Scientist: The target is a Bacillales ribosomal protein eL8/eL30/eS12/Gadd45 domain-containing protein.

Target sequence: MDKLYQLLGLAARAGKLVSGEEQVLRAIRSGRAFLVLISQDAAKNAAKKIADKCTYYQVPLSQAGSRRQLGRAVGKGERVVVAVVDPGFSRLMRNRIRVTDGGD

Starting minibinder: MRRRLRRLRRYFRLYRRGMRRLRRMHRRGASDEAFRPAALRIFRRLIEAAPSAAEMRVPYREIIALLRARGDREAVRVLRNRFRAYARAQ

The predicted pose of the binder on its target:
Amino acid sequence: MDKLYQLLGLAARAGKLVSGEEQVLRAIRSGRAFLVLISQDAAKNAAKKIADKCTYYQVPLSQAGSRRQLGRAVGKGERVVVAVVDPGFSRLMRNRIRVTDGGD
Amino acid sequence: MRRRLRRLRRYFRLYRRGMRRLRRMHRRGASDEAFRPAALRIFRRLIEAAPSAAEMRVPYREIIALLRARGDREAVRVLRNRFRAYARAQ
């Protein structure tokens, strides 16, 4: 978990993340998202919306701590959802987590 | 050497199986609701298994051709953007 958050910080500084429900959904629909991380404490409606889009567009999805932890990792306030828009960072992060939705 | 060869064998197995399934679905008239997610899933799995962008050029062109033949402009755009981002990161 600590390494995942370290990678998120690096990706944020490299400009390889988008955060917030609308920006993440836009990245998913456009094909730019390679991995989506959602907080464990996301509201049920928001979590379902993100999960449905990840399934439809075949973007890996994983839960990653609380919204405070996710926000801290990216150097911001609370963040419920983040999309990784770089395949290299996505590969590195996926080596540290198990993902759902389209993963076999 | 053994790790690279195993990775290539896994990639080509996924490629053969994935493309056979997509072509069968297309031939049998699968709906866009069924075809689009299948095409995107197979492309994602191939990206994850591929050693480099070079291996992805053929399946990219083949899947794009199927999506274009079906008139699915949205899926073409999504796949194109995903491949471009992938290739750029190489």
């Amino acid at each position: 978990m600590d390494k995942l958050y370290q990678l998120l910080g690096l990706a944020a500084r490299a400009g390889k993340l988008v955060s917030g429900e609308e920006q993440v959904l836009r990245a998913i629909r456009s094909g730019r998202a390679f991995l989506v991380l959602i907080s464990q404490d996301a509201a049920k409606n928001a979590a379902k919306k993100i999960a449905d889009k990840c399934t439809y567009y075949q973007v890996p999805l994983s839960q990653a701590g609380s919204r405070r932890q996710l926000g801290r990792a990216v150097g911001k306030g609370e963040r419920v959802v983040v999309a990784v828009v770089d395949p290299g960072f996505s590969r590195l992060m996926r080596n540290r987590i198990r993902v759902t939705d389209g993963g076999d | 050497m053994r790790r690279r060869l195993r990775r290539l064998r896994r990639y080509f197995r996924l490629y053969r199986r994935g493309m056979r399934r997509l072509r069968r679905m297309h031939r049998r008239g699968a709906s866009d609701e069924a075809f689009r997610p299948a095409a995107l899933r197979i492309f994602r799995r191939l990206i994850e298994a591929a050693p480099s962008a070079a291996e992805m050029r053929v399946p990219y062109r083949e899947i794009i051709a199927l999506l274009r033949a079906r008139g699915d402009r949205e899926a073409v755009r999504v796949l194109r953007n995903r491949f471009r981002a992938y290739a750029r990161a190489q």

Colleague: All structures and binding effects here are computed predictions, with nothing measured experimentally.

Scientist: The first design has R44K and R77K. Binder Arg44 rests on target Pro60, near Arg94, while binder Arg77 grazes target Arg29 and Ser30. What happens to binding?

Colleague: Predicted binding falls sharply against the parent, meaning the best design so far. No reliable complex emerges. Both swaps preserve charge, so arginine's shape or hydrogen bonding may matter at one or both sites.

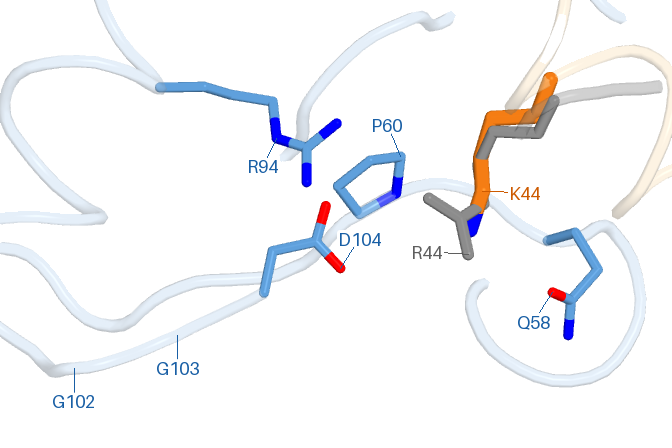
R44K, with the old side chain gray, the new one orange, and target residues, including Pro60 and Arg94, blue. Only one of the repeated predictions is pictured each time, with dashes for its possible hydrogen bonds; the text counts only contacts that most of the models share.

Scientist: Would R7W with E74F bind better or worse? Binder Arg7 sits near target Arg91, and binder Glu74 hydrogen-bonds to target Tyr57.

Colleague: Worse, as modelled. Trp7 finds no lasting contact, while Phe74 lies against target Tyr56 and Tyr57. That packing may not repay the lost hydrogen bond, though either swap could be responsible.

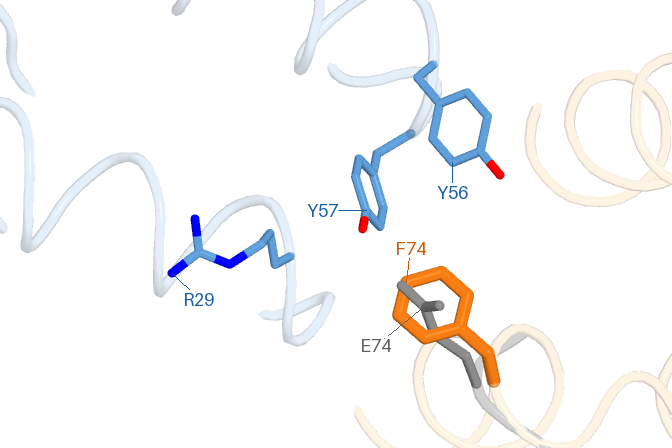
E74F beside target Tyr56 and Tyr57.

Scientist: Binder Arg82 lies against target Phe34 and hydrogen-bonds to the backbone of target Tyr57. Does R82W reduce binding?

Colleague: Yes, drastically in the prediction, leaving no convincing placement. A rigid indole probably cannot mimic arginine's flexible reach to that backbone.

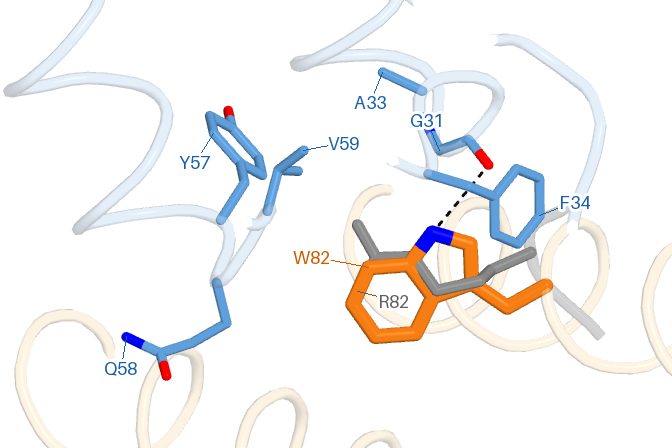
R82W beside target Phe34 and Tyr57.

Scientist: Binder Glu48 forms a salt bridge with target Arg94. In which direction does E48D push binding?

Colleague: Upward, by the prediction, so this becomes the parent. Asp48 keeps the bridge, and binder Arg44 no longer sits close to target Arg94. The shorter acid may arrange these charges more favorably.

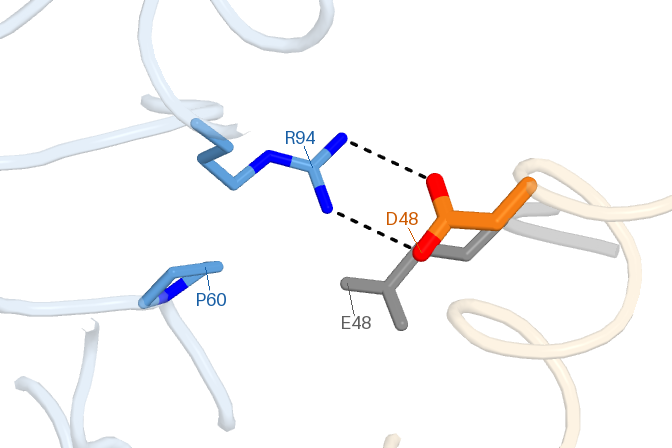
E48D beside target Pro60 and Arg94.

Scientist: What do D48T and R82H do to the interaction? Binder Asp48 pairs with target Arg94, and binder Arg82 now touches target Gly31 as well as Phe34 and Tyr57.

Colleague: They are predicted to loosen it greatly, with no dependable bound arrangement. Losing the acid, arginine's reach, or both could explain it.

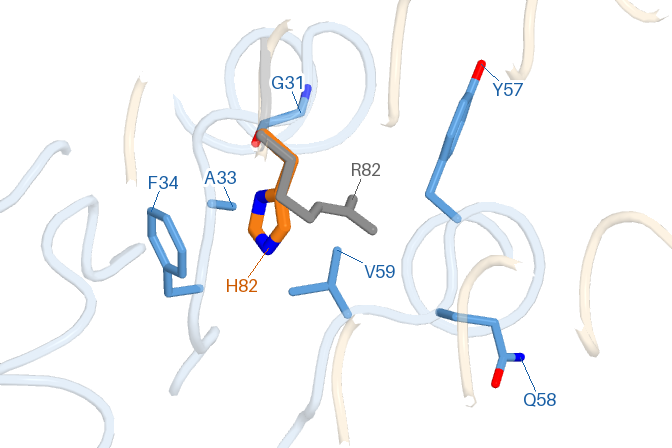
R82H beside target Gly31, Phe34 and Tyr57.

Scientist: Would R82Q alone, changing that same contact with target Gly31, Phe34 and Tyr57, bind weaker or stronger?

Colleague: Weaker is the prediction. Gln82 still meets target Gly31 and Phe34 but misses the Tyr57 backbone, and binder Arg44 loses a hydrogen bond to target Gln58. Packing alone seems insufficient here.

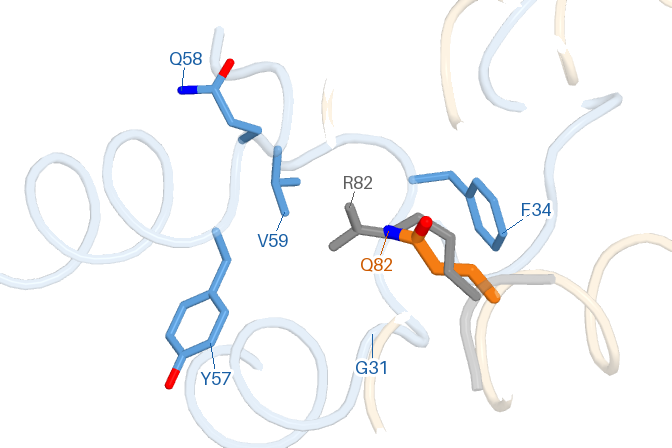
R82Q beside target Gly31, Phe34 and Tyr57.

Scientist: Next come R45H and R82L. Binder Arg45 pairs with target Asp104, and binder Arg82 spans target Gly31, Phe34 and Tyr57. What happens to binding?

Colleague: Computed binding drops steeply, and the binder's position becomes uncertain. Histidine is mostly neutral and leucine's side chain cannot hydrogen-bond, so each may remove a polar anchor.

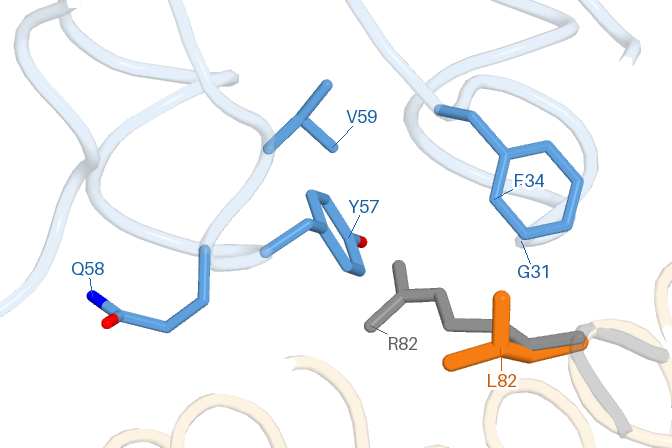
R82L beside target Phe34 and Tyr57.

Scientist: Is R44T with A89V better or worse? Binder Arg44 hydrogen-bonds to target Gln58, rests on Pro60 and pairs with Asp101. Binder Ala89 touches target Pro87.

Colleague: Much worse than the parent, as predicted binding goes. Val89 still meets target Pro87, but Thr44 only brushes target Gln58. I suspect threonine is too short, although neither swap is isolated.

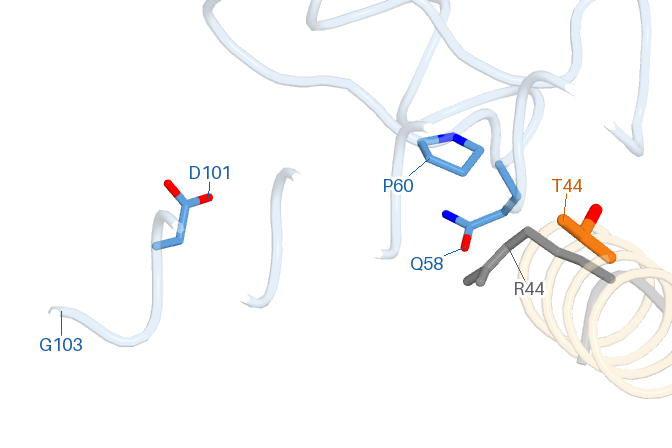
R44T beside target Gln58, Pro60 and Asp101.

Scientist: Do V78A and R82L reduce binding? Binder Val78 leans on target Tyr57, whose backbone accepts binder Arg82's hydrogen bond.

Colleague: Yes, severely in the model, with no credible complex. Both swaps plausibly weaken the hold on the same tyrosine.

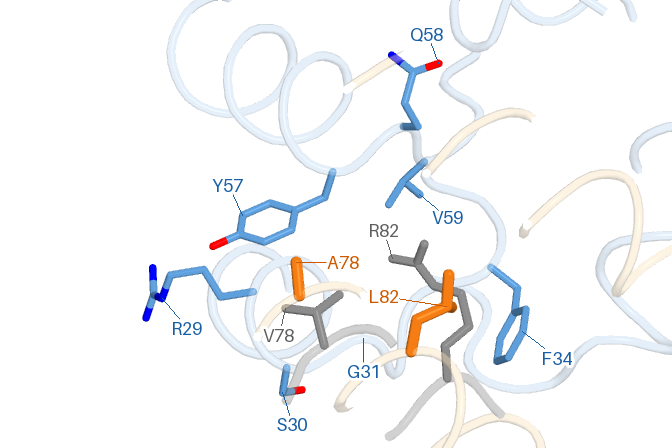
V78A and R82L beside target Gly31, Phe34 and Tyr57.

Scientist: Which way do E74P and N81L push binding? Binder Glu74 hydrogen-bonds to target Tyr57, and binder Asn81 to the backbone of target Ser30.

Colleague: Far downward, by the prediction, and no clear docking remains. Neither new side chain can make those bonds, and proline might also disturb the binder's fourth helix.

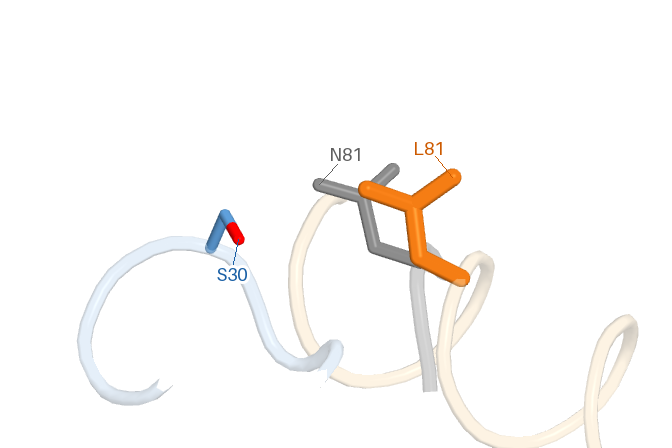
N81L beside target Ser30.

Scientist: Binder Tyr86 and Ala89 both sit against target Pro87. What do Y86F and A89H do to the interaction?

Colleague: They loosen the modelled interaction. Phe86 keeps its contact, but His89 only skims target Asp86, and binder Arg82 leaves target Gly31. Histidine may be too bulky for alanine's spot, though the missing tyrosine hydroxyl could also matter.

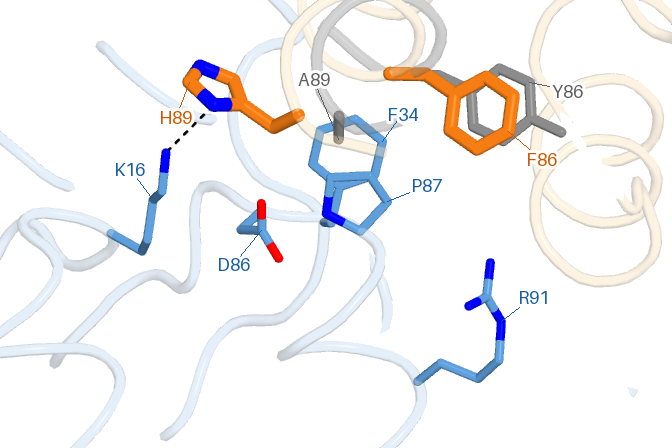
Y86F and A89H beside target Asp86 and Pro87.

Scientist: Would D48N, replacing the binder's salt-bridge partner for target Arg94, bind weaker or stronger?

Colleague: It is expected to be weaker. Asn48 hydrogen-bonds to target Arg94 and Asp104, while binder Arg82 loses target Gly31. Asparagine is about aspartate's size, which suggests that the negative charge matters.

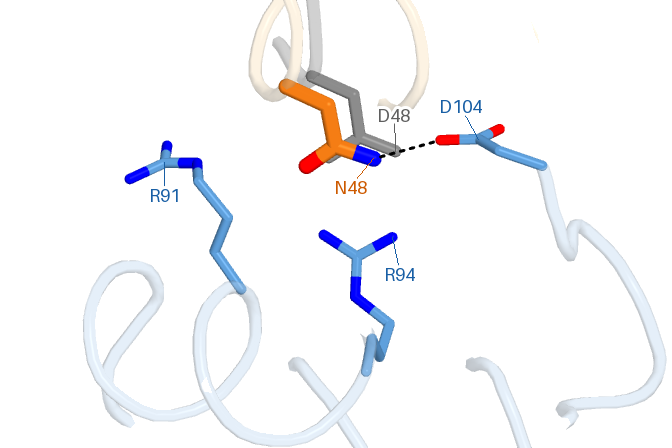
D48N beside target Arg94 and Asp104.

Scientist: Now take R36S and A85L. Binder Arg36 lies along target Tyr56 and hydrogen-bonds to it, and binder Ala85 touches target Phe34. What happens to binding?

Colleague: Predicted binding rises greatly, and this becomes the parent, retaining E48D. Leu85 reaches target Arg32 as well as Phe34. Ser36 hardly meets target Tyr56, but binder Pro37 now settles there. Binder Arg82 and Tyr86 lose their packing with target Gly31 and Pro87, respectively, and binder Arg44 is again near target Arg94. Leucine's larger nonpolar surface may drive the gain, but the swaps are not separated.

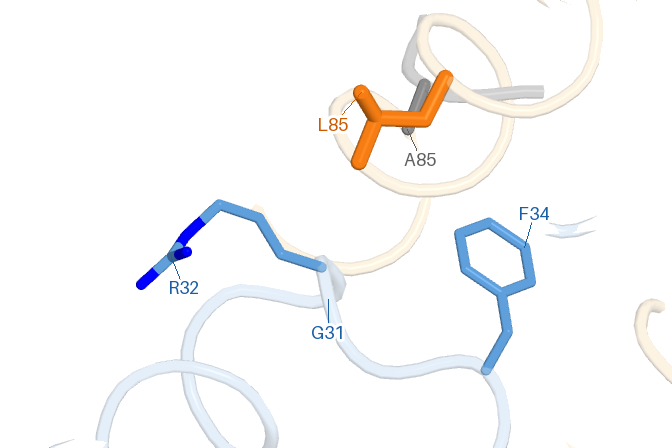
A85L beside target Arg32 and Phe34.

Scientist: Is R44Y with L85I better or worse than this parent? Binder Arg44 now contacts target Gln58, Pro60 and Gly102, bonding to that glycine's backbone. Binder Leu85 covers target Arg32 and Phe34.

Colleague: Far worse, as computed. Ile85 keeps its partners, but Tyr44 retains only target Gln58. Binder Asp48 loses its salt bridge, and binder Arg82 shifts its backbone bond from target Tyr57 to Ala33. The ring may upset the polar network, though isoleucine could contribute.

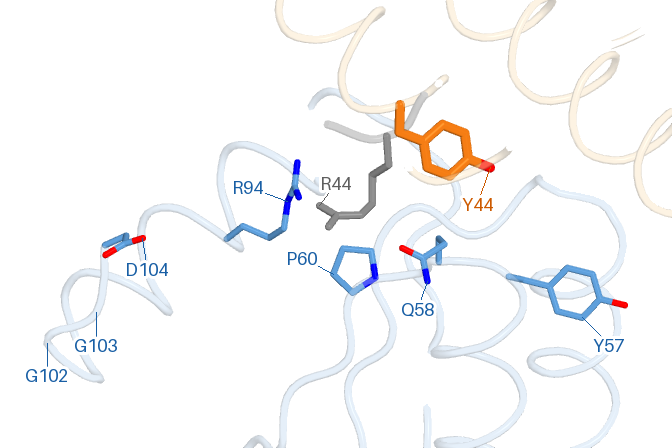
R44Y beside target Gln58, Pro60, Arg94 and Gly102.

Scientist: Do L40A and R57E reduce binding? Binder Leu40 nestles against target Tyr57 and Gln58, while binder Arg57 has no persistent target contact.

Colleague: Yes, predicted binding declines. Binder Glu57 also lacks a steady partner, and Ala40 keeps only target Gln58. Target Tyr57 further loses binder Glu74's packing and binder Arg82's hydrogen bond, so a looser grip there is the likely cause.

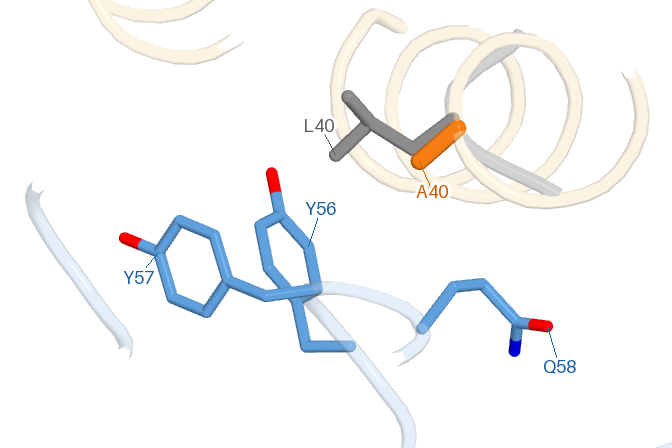
L40A beside target Tyr57 and Gln58.

Scientist: In which direction does L40A with Y86L push binding? Binder Leu40 has those same partners, and binder Tyr86 only grazes target Phe34 and Pro87.

Colleague: Downward, in the model. Leu86 packs against target Phe34 and Pro87, but Ala40 misses target Tyr57, and binder Arg82's bond moves to target Ala33. The added packing apparently does not compensate.

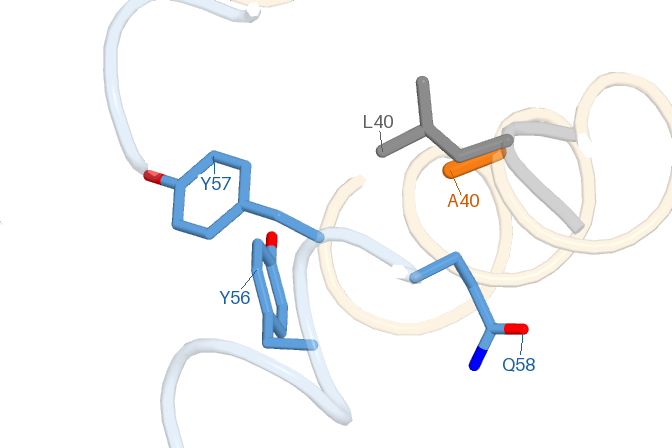
L40A with target Tyr56, Tyr57 and Gln58.

Scientist: Binder Leu5, in the first helix, makes no regular target contact. What does L5E do to the interaction?

Colleague: Nothing notable; the predicted interaction holds, and the parent stays. Glu5 is equally uninvolved, which probably explains the tolerance.

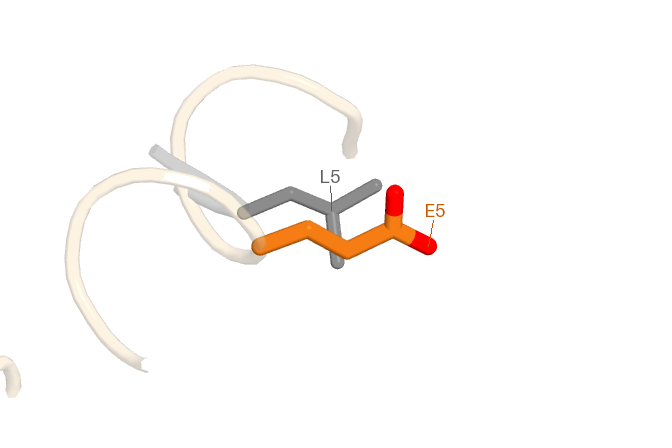
L5E, with no target residue close enough to draw.

Scientist: Would L40M, where binder Leu40 meets target Tyr57 and Gln58, bind weaker or stronger?

Colleague: Probably neither; the predictions are roughly equal, so the parent remains. Met40 keeps both partners, although binder Glu74 stops packing against target Tyr57. Another long nonpolar side chain seems to serve.

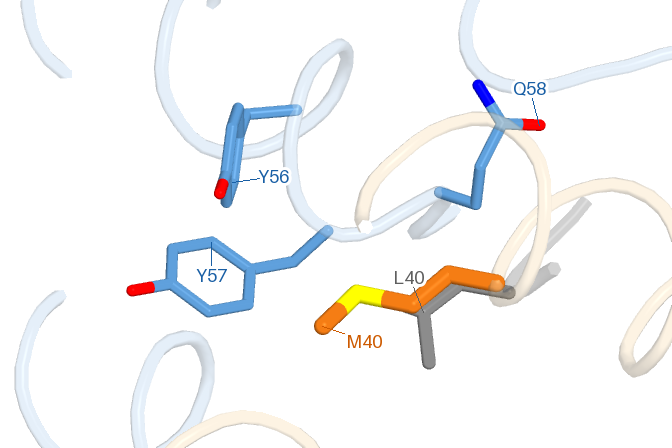
L40M beside target Tyr57 and Gln58.

Scientist: And L40A alone, trimming the binder leucine that touches target Tyr57 and Gln58? What happens to binding?

Colleague: Computed binding decreases. Ala40 reaches only target Gln58, binder Glu74's packing goes, and binder Val78 picks up target Ser30. Since L40M tolerates that Glu74 change, position 40's own contact with target Tyr57 looks like the important loss.

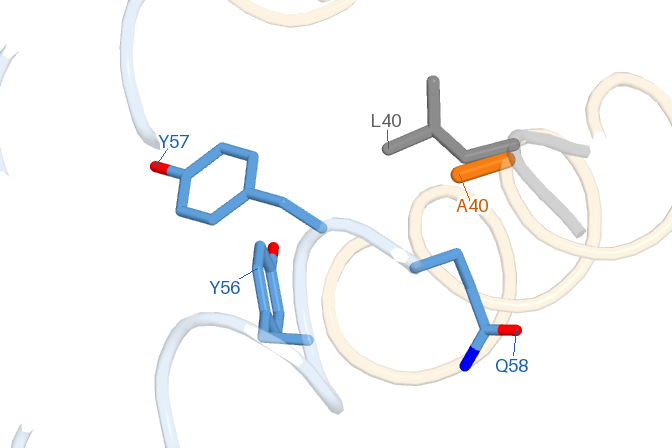
L40A near target Tyr56, Tyr57 and Gln58.

Scientist: Which design comes out best overall?

Colleague: The one carrying R36S, E48D and A85L, predicted to bind far better than the start, with a confidently modelled interface.

Its sequence: MRRRLRRLRRYFRLYRRGMRRLRRMHRRGASDEAFSPAALRIFRRLIDAAPSAAEMRVPYREIIALLRARGDREAVRVLRNRFRLYARAQ

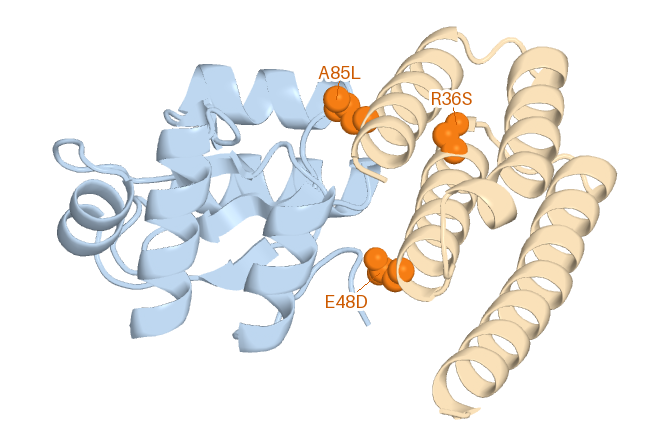
The final complex, with the target pale blue, the binder pale orange, and the side chains changed by R36S, E48D and A85L as orange spheres.

Scientist: So what does this target want from a binder?

Colleague: The predictions favor an interface carried by the binder's second and fourth helices. On the second, they favor leucine or methionine at 40 against target Tyr57 and Gln58, arginine at 44 across target Gln58 and Pro60, and an acid at 48, preferably aspartate, facing target Arg94.

On the fourth, they favor arginine at 82, lying on target Phe34 and bonding to the target's Tyr57 backbone. Leucine at 85, against target Arg32 and Phe34, is favored together with serine at 36. Binder Glu74, Val78, Asn81 and Ala89 look worth keeping, although the evidence for them, as for Arg44, comes from paired swaps.

They argue against shrinking binder position 40 to alanine, neutralizing 48, or trading the arginines at 44 and 82 for shorter or aromatic side chains.